The site on this DUF2007 domain-containing protein from Bacteroidota posed a mixed chemical problem. Its strands interleaved aliphatic and aromatic side chains with threonines, while a helix and the loop beyond it set amides beside both positive and negative charges. An antibody Fv had to cover the greasy parts and still compensate the polar groups for the water they lost.

Target sequence: MQKDWVLIYTTTNNNSAQIVKSVLGSEGINAVVVNKRDSMNLHLNNASVELYVKSNDAIKAVNIINKNEL

Starting Fv: VH: EVQLLESGGGLVQPGGSLRLSCAASGFTVRSYFMSWVRQAPGKGLEWVSSIAPQSTYTYYADSVKGRFTISRDNSKNTLYLQMNSLRAEDTAVYYCARGKDNGSTPFHRLDVWGQGTTVTVSS VL: QAVLTQPASLSASPGASASLTCTLRSGISVSDDVIYWYQQKPGSPPQYLLRYDSDSNKQQGSGVPSRFSGSKDASANAGILLISGLQSEDEADYYCMILALNSIVFGGGTKLTVL

In silico complex, binder last:
């Protein structure tokens, strides 16, 4: 991930990641979804969907996530 | 019924090592944020470490970083804390605790707690 | 210095109310954080009581009596746990907690004595 992006959310469910991205977007926060699932090795897949935000948004993003119990 | 049971505590000399275990029943440990929280005798609660669902990320308090390692074995439904280079200030009751399931924030309320296991670090 | 500050002890009479404060360090606003509260009785692990963000965004733990409630005092930069109608079984240690970016932070705890 680029140097000024910070991981603020992980999930094994892409739908959950999209909901969180949408909620953050409604608050003016741009979140990037990174899907690290390896479909070629599903049985070995430590499948994780990650959300990153700019470092300046990290604290606000985590607070929004916590307040909405996302 | 959901339960957590810690074990592996004991008396150890400074510089020594211990491995704590937390056996879970009634839920799948793989799917939850799991944490270790400790409490020194007569003192308050101190968060030690957390591990994200599917073991994707681990988090540590500054006081234990580099000395402690959190892990889980999903086949045994068990959480571990490997404690190395132990110091007198690591003396505490160690609790394992369950956070939120299924990929919410890395940190969430701790809704299920074990009974604790006691670690004593003494010369 | 400490992120969350709680008074070390508090005493109150049966039937009265106790107001337990959890003050956030300068530079962190109570309005930005969800405040979690835990009860711990001697010889037992902590038990989740409730979380409070606002009157429209709060949650009581399972089986926790309604006489336990949360609030915030913005002028003091503090979360508050209110226990009304104090009973002898409310004698316990009480901890506040917040979720930070990469950590969980507990307050130092308040020993509540009911006498």
């Amino acid at each position: 991930m680029q140097k000024d992006w910070v991981l603020i959310y992980t999930t094994t469910n892409n739908n959950s990641a999209q909901i969180v991205k949408s909620v953050l977007g409604s608050e003016g926060i741009n979140a990037v979804v990174v899907n690290k699932r390896d479909s070629m090795n599903l049985h070995l897949n430590n499948a994780s969907v990650e959300l990153y935000v700019k470092s300046n948004d990290a604290i606000k993003a985590v607070n929004i996530i916590n307040k909405n119990e996302l | 019924e959901v339960q957590l049971l810690e074990s592996g505590g004991g008396l150890v000399q400074p510089g020594g090592s211990l491995r704590l275990s937390c056996a879970a029943s009634g839920f799948t440990v793989r799917s939850y944020f799991m944490s270790w929280v400790r409490q020194a005798p007569g003192k308050g609660l101190e968060w030690v470490s957390s591990i994200a669902p599917q073991s994707t990320y681990t988090y540590y308090a500054d006081s234990v970083k580099g000395r402690f390692t959190i892990s889980r074995d999903n086949s045994k439904n068990t959480l571990y804390l490997q404690m190395n280079s132990l110091r007198a200030e690591d003396t505490a009751v160690y609790y394992c605790a369950r956070g939120k399931d299924n990929g919410s924030t890395p940190f969430h309320r701790l809704d299920v707690w074990g009974q604790g296991t006691t670690v004593t670090v003494s010369s | 210095q400490a992120v969350l500050t709680q008074p070390a002890s508090l005493s109150a009479s049966p039937g009265a109310s106790a107001s337990l404060t959890c003050t956030l360090r300068s530079g962190i606003s109570v309005s930005d954080d969800v405040i979690y509260w835990y009860q711990q009785k001697p010889g037992s692990p902590p038990q989740y009581l409730l979380r409070y963000d606002s009157d429209s965004n709060k949650q009581q733990g399972s089986g926790v009596p309604s006489r336990f409630s949360g609030s915030k005092d913005a002028s003091a930069n503090a979360g508050i746990l209110l226990i009304s109608g104090l009973q002898s079984e409310d004698e316990a240690d009480y901890y506040c907690m917040i979720l930070a970016l990469n950590s969980i932070v507990f307050g130092g705890g308040t020993k509540l004595t009911v006498l």

All structures and binding changes here were computed by a model that assessed predicted interfaces, and none was measured. Numbering is sequential along each chain. Binder residues are marked VH or VL, and unmarked residues belong to the target.

At the start, CDR-H2 lay against the strands, CDR-H3 reached across strand and helix, and VL covered the helix from Ala58 to Lys67, along with the nearby Glu69. Each step was built on and compared with the best design so far, called the template.

## Step 1: VH Y57R/VL V34N

In terms of predicted binding, VH Y57R/VL V34N was a setback from the starting template. VH Tyr57 had rested against Leu7, Thr10 and Glu50, hydrogen-bonding to the glutamate, while VL Val34 had covered Asn66 and Lys67. The variant could not be placed reliably. Both replacements made a packing surface more polar, so either could have been responsible.

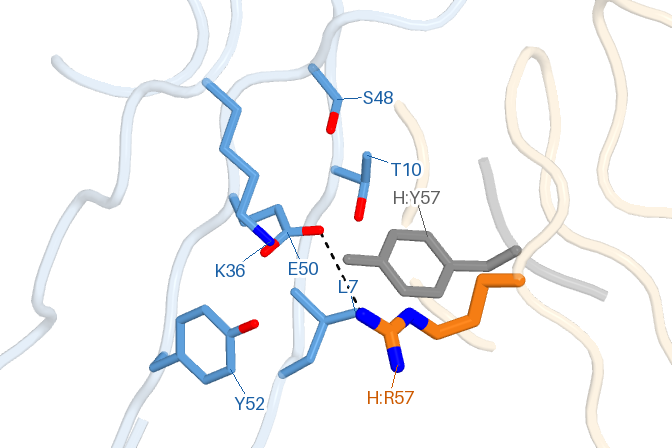
VH Y57R near Leu7, Thr10 and Glu50, with the old side chain gray, the new one orange and target residues blue. These views use one predicted model apiece and draw its polar contacts as dashes; a bond that most other predictions lack is treated as absent in the text.

## Step 2: VH F107R

Per the model, VH F107R probably did not alter affinity. VH Phe107 had only grazed Asn66, and the arginine found no steady partner, suggesting that this side chain contributed little. A backbone hydrogen bond from VH Gly103 to Tyr9 also disappeared. The template was kept.

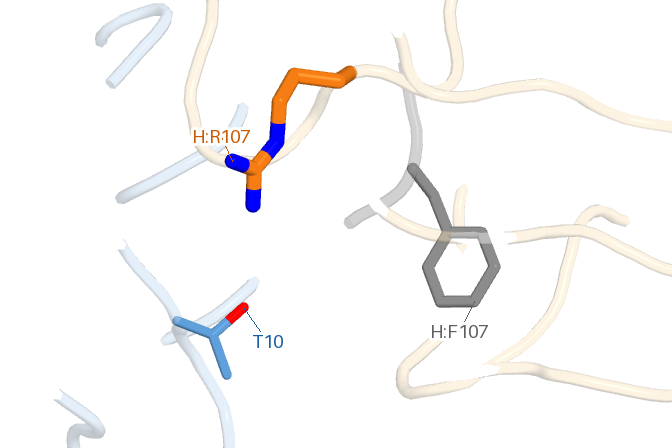
VH F107R near Thr10, with the old binder overlaid on the new pose.

## Step 3: VL D53N

As a result of VL D53N, predicted affinity decreased. VL Asp53 in CDR-L2 had lain against Lys67 and formed a salt bridge with it. No dependable pose emerged for the variant, but asparagine keeps roughly the same shape without the charge, making the lost ion pair the likely cause.

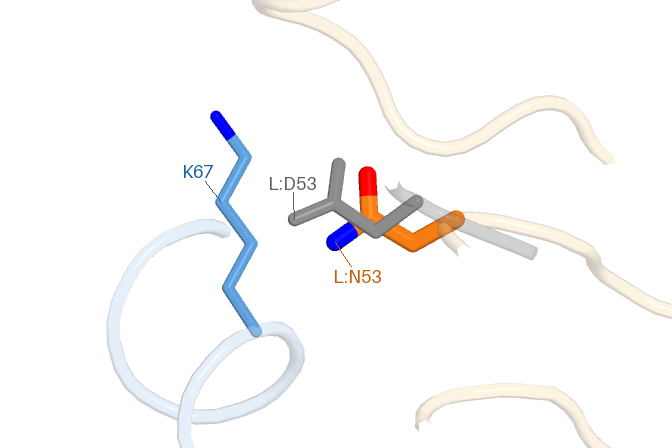
VL D53N beside Lys67.

## Step 4: VH T105E

For modelled binding, VH T105E fell behind the template. VH Thr105 in CDR-H3 had leaned on Ile65, and with glutamate the binding geometry became uncertain. A longer, charged side chain was plausibly hard to accommodate beside that hydrophobic residue.

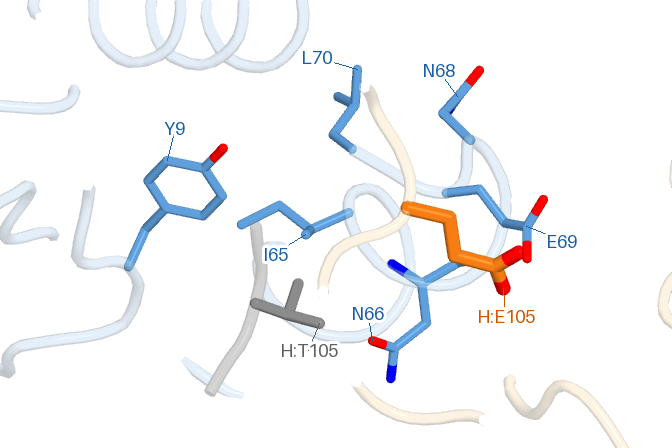
VH T105E overlaid on the earlier pose, near Tyr9, Ile65 and Glu69.

## Step 5: VL D33Q

According to the model, VL D33Q probably boosted affinity, and the variant became the template. Both old and new side chains at this CDR-L1 position only brushed Asn63 and Lys67, and VL Asp32 lost its backbone hydrogen bond to Asn63. These contacts did not explain the gain.

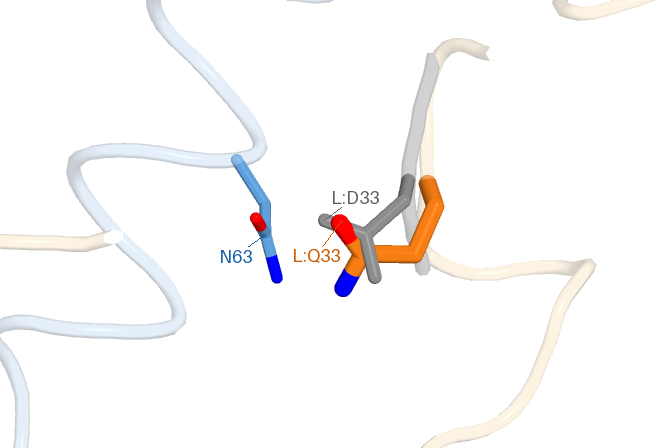
VL D33Q beside Asn63.

## Step 6: VH G103N

With VH G103N, computed affinity increased, and the replacement was carried forward. In the template, VH Gly103 had made a backbone hydrogen bond to Thr11. The asparagine instead settled against Thr12 and bonded to it backbone to backbone, while VH Pro106 gained packing against Tyr9. The benefit may have come from a better seating of CDR-H3 as a whole.

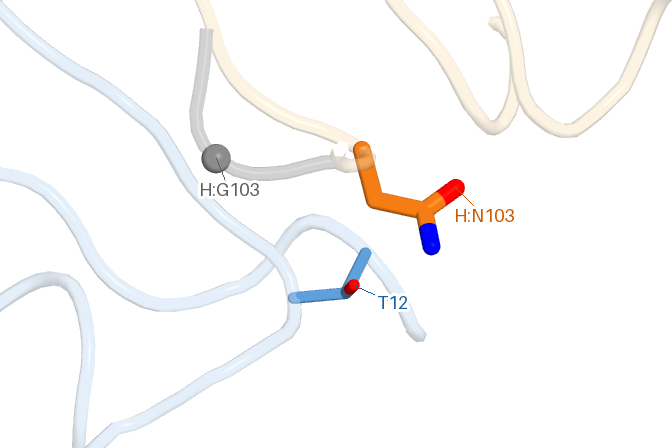
VH G103N beside Thr12, with the old binder overlaid on the new pose.

## Step 7: VL R51K

In predicted binding, VL R51K was a large step backward. The framework residue VL Arg51 had lain along Glu69 and hydrogen-bonded to the Asn66 backbone. Lysine formed a salt bridge with Glu69, but hydrogen bonds from VH Thr105 to Thr10 and from the VL Leu99 backbone to Asn66 vanished. Charge alone seemed no substitute for arginine's flat guanidinium group and its several donors.

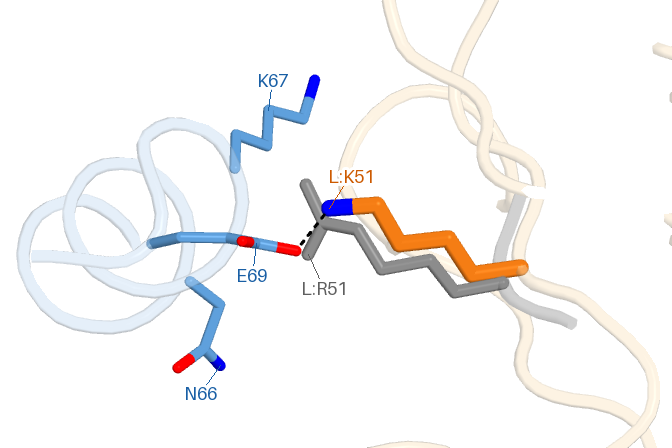
VL R51K among Asn66, Lys67 and Glu69.

## Step 8: VH P106T/H108K

Per the model, VH P106T/H108K probably left affinity unchanged, so the template stayed. VH Pro106 had contacted Tyr9 and Ile65, and threonine kept only Tyr9. VH His108 had skimmed Glu69, whereas lysine hydrogen-bonded to the Leu70 backbone. VH Arg109 also lost its salt bridge to Glu69, so gains and losses may have cancelled.

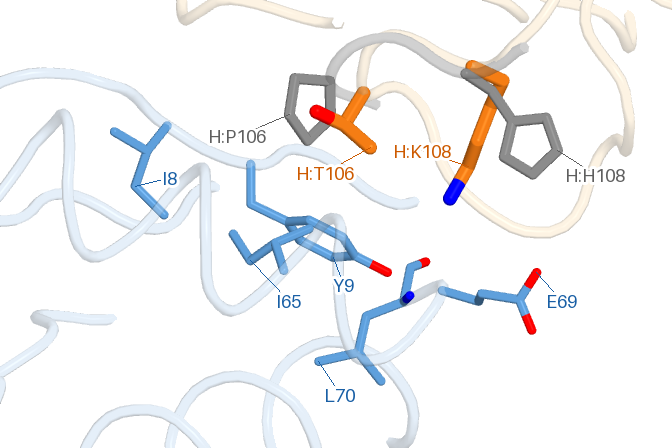
VH P106T/H108K near Tyr9, Ile65, Glu69 and Leu70.

## Step 9: VH P106T

After VH P106T alone, predicted affinity held, and the replacement was not adopted. Proline's packing against Tyr9 and Ile65 gave way to a faint contact between threonine and Thr10. The contacts did not show why this cost nothing, but the proline ring appeared dispensable.

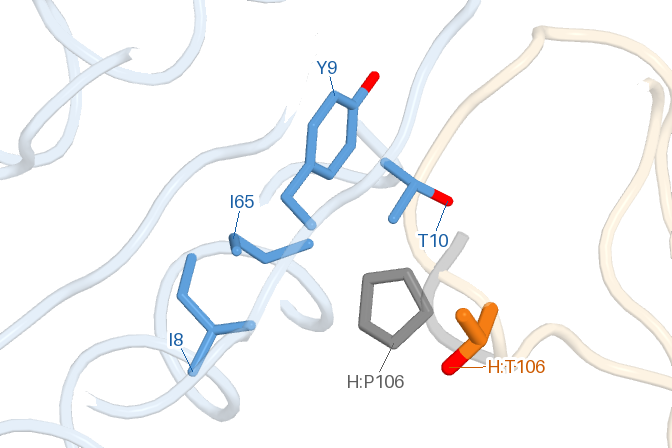
VH P106T near Ile8, Tyr9, Thr10 and Ile65.

## Step 10: VH A52L

In terms of computed binding, VH A52L was a loss relative to the template. VH Ala52 in CDR-H2 had made no steady contact, and leucine just reached Leu7 and Thr10. Hydrogen bonds appeared from VH Tyr57 to Lys36 and from VH Asn103 to Thr11. However, VH Thr105 lost its backbone pairing with Thr10, VH Pro106 left Tyr9, and VL Leu101 left Ile8. The added bulk may have shifted neighboring loops.

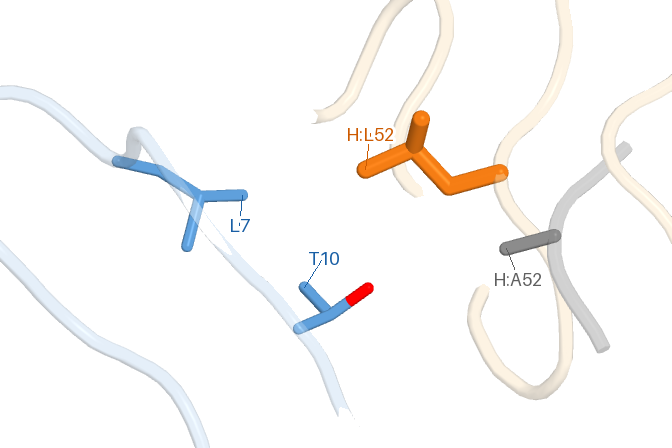
VH A52L beside Leu7 and Thr10.

## Step 11: VL R51N

The model indicated that VL R51N probably lowered affinity sharply. VL Arg51 had spanned the Asn66 backbone and Glu69, and the variant had no trustworthy pose. Short, neutral asparagine was unlikely to bridge the two. Together with the lysine result, this suggested a need for arginine's particular reach and shape.

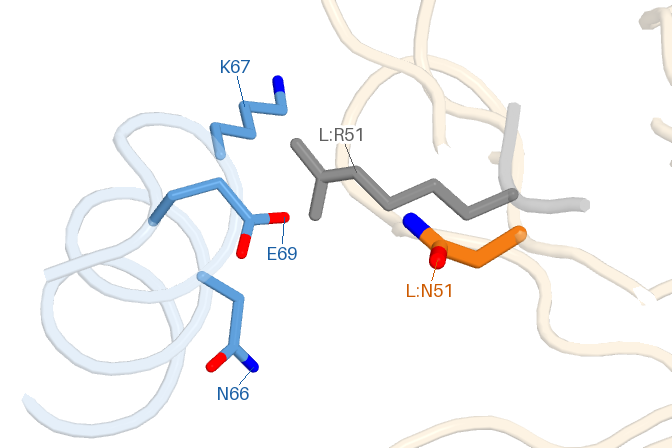
VL R51N among Asn66, Lys67 and Glu69.

## Step 12: VH Y57K/VL N57D

As a result of VH Y57K/VL N57D, predicted affinity dropped steeply. VH Tyr57 had covered Leu7, Thr10 and Glu50, and VL Asn57 had hydrogen-bonded to the Lys67 backbone. The new complex was too uncertain to read. Lysine lacks a ring for packing, and aspartate cannot donate to a backbone carbonyl, but the two possible costs could not be separated.

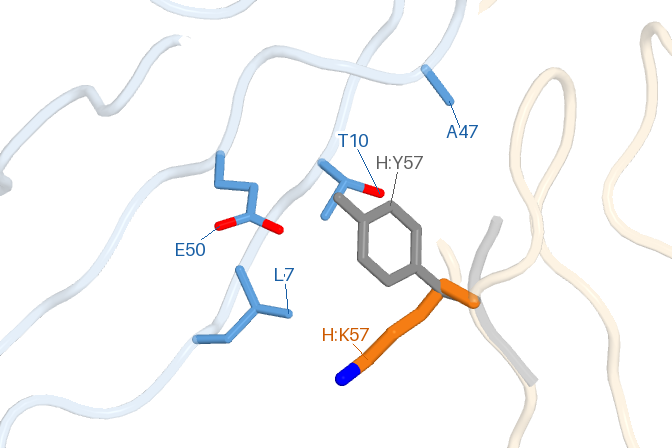
VH Y57K overlaid on the earlier pose, near Leu7, Thr10 and Glu50.

## Step 13: VH T56Y/VL L101Y

For modelled binding, VH T56Y/VL L101Y was a retreat from the template. Neither VH Thr56 nor its replacement engaged the target steadily. VL Leu101 in CDR-L3 had touched Ile8 and Val62, and tyrosine added Ala58. Meanwhile, VH Thr105 lost a hydrogen bond to Thr10 and VH Pro106 came off Tyr9. Those losses may have outweighed the extra packing, though neither replacement was tested alone.

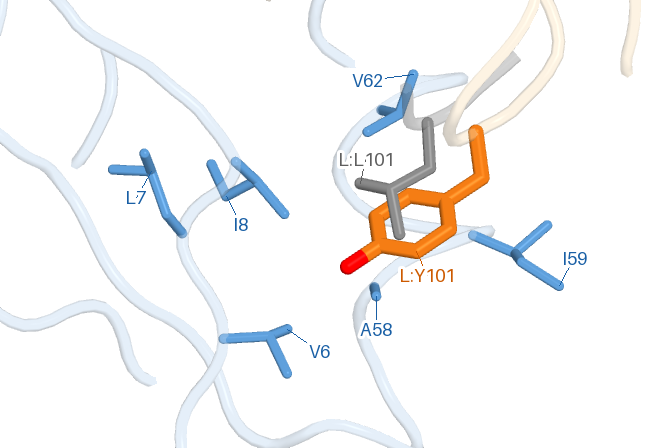
VL L101Y near Ile8, Ala58 and Val62.

## Step 14: VH N102V

Per the model, VH N102V probably lowered affinity. VH Asn102 had lacked a stable partner, while valine packed against Thr12. VH Asn103 gained hydrogen bonds to Tyr9 and Thr11, but VH Ser104 stopped packing against Tyr9, and VH Thr105 traded its bonds to the Thr10 backbone for contact with Ile65. The new contacts apparently did not repay the loosened hold on the strand.

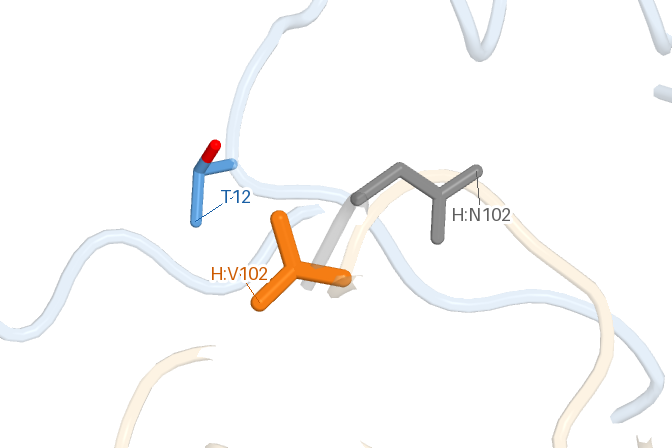
VH N102V beside Thr12, with the old binder overlaid on the new pose.

## Step 15: VH A52L/H108K

With VH A52L/H108K, predicted affinity increased, and both replacements entered the template. Leucine brushed Thr10 where alanine had made no steady contact, and lysine grazed Leu70 where histidine had grazed Glu69. VL Leu101 lost its packing against Ile8. These changes did not explain the gain. Unlike with VH A52L alone, however, the backbone pairing of VH Thr105 with Thr10 survived, so the lysine may have helped the interface accommodate the leucine.

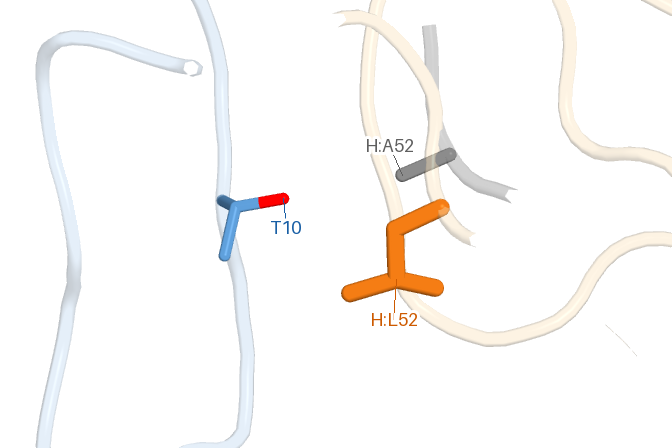
VH A52L beside Thr10.

## Step 16: VH T105I

In terms of predicted binding, VH T105I was a setback from the new template. VH Thr105 had hydrogen-bonded to Thr10 through both backbone and hydroxyl. Isoleucine kept backbone bonding and spread across Leu7, Ile8, Tyr9 and Thr10. Since both side chains are beta-branched, the result suggested that the hydroxyl was worth more than the added hydrophobic surface.

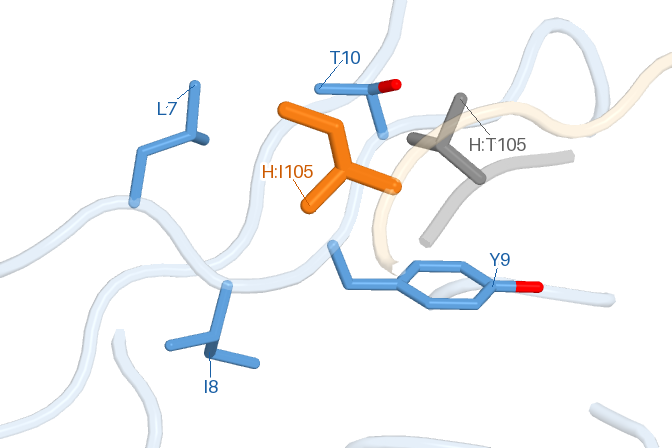
VH T105I along Leu7, Ile8, Tyr9 and Thr10.

## Step 17: VH Q54L

According to the model, VH Q54L probably made no difference to affinity, and it was not kept. VH Gln54 had rested on Thr12, whereas leucine lay against Asn46 and Ala47 and paired with the Ala47 backbone. One loop contact seemed to have been exchanged for another of similar value.

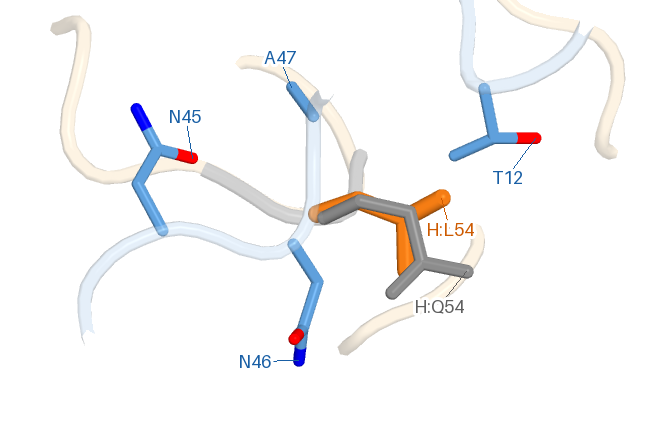
VH Q54L near Thr12, Asn45, Asn46 and Ala47.

## The resulting design

The best design was the template from step 15, carrying VH A52L/G103N/H108K and VL D33Q. It was predicted to bind far better than the start, with moderate confidence in its interface.

Final Fv: VH: EVQLLESGGGLVQPGGSLRLSCAASGFTVRSYFMSWVRQAPGKGLEWVSSILPQSTYTYYADSVKGRFTISRDNSKNTLYLQMNSLRAEDTAVYYCARGKDNNSTPFKRLDVWGQGTTVTVSS VL: QAVLTQPASLSASPGASASLTCTLRSGISVSDQVIYWYQQKPGSPPQYLLRYDSDSNKQQGSGVPSRFSGSKDASANAGILLISGLQSEDEADYYCMILALNSIVFGGGTKLTVL

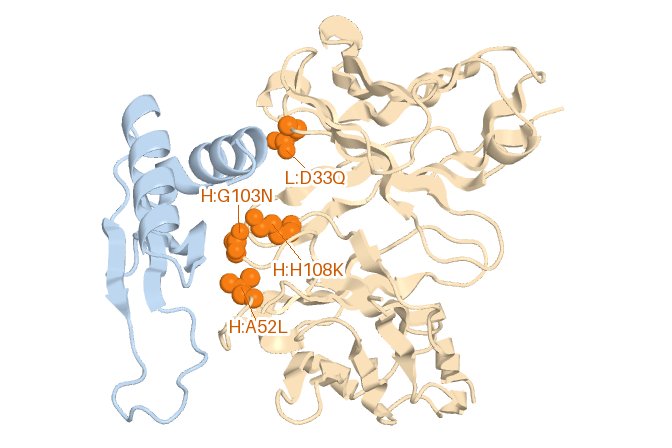
The whole final complex, with the target pale blue, the binder pale orange and side chains that differ from the start as orange spheres.

At the end of the helix, the predictions favored closely matched polar partners: arginine at VL 51 against Glu69, and a carboxylate at VL 53 against Lys67. VL Val34 and VL Asn57 also contacted this patch, though each was changed only in a pair. Glutamine was preferred to aspartate at VL 33, and it hydrogen-bonded to Asn63 in the final model.

Along the strands, the predictions favored a small hydroxyl-bearing residue at VH 105, where threonine bonded to Thr10, and probably an aromatic hydrogen-bond donor at VH 57, where tyrosine met Leu7 and Glu50. Asparagine outperformed glycine at VH 103, although its Thr12 contact did not persist in the final interface. Leucine at VH 52 helped only alongside lysine at VH 108, while VH 54, 106 and 107 tolerated the replacements tried.

The predictions argued against neutralizing VL Asp53, treating lysine as equivalent to VL Arg51, or putting an acidic or larger greasy side chain at VH 105. Above all, extra packing tended to lower predicted affinity when it came at the expense of CDR-H3's hydrogen bonds to Thr10.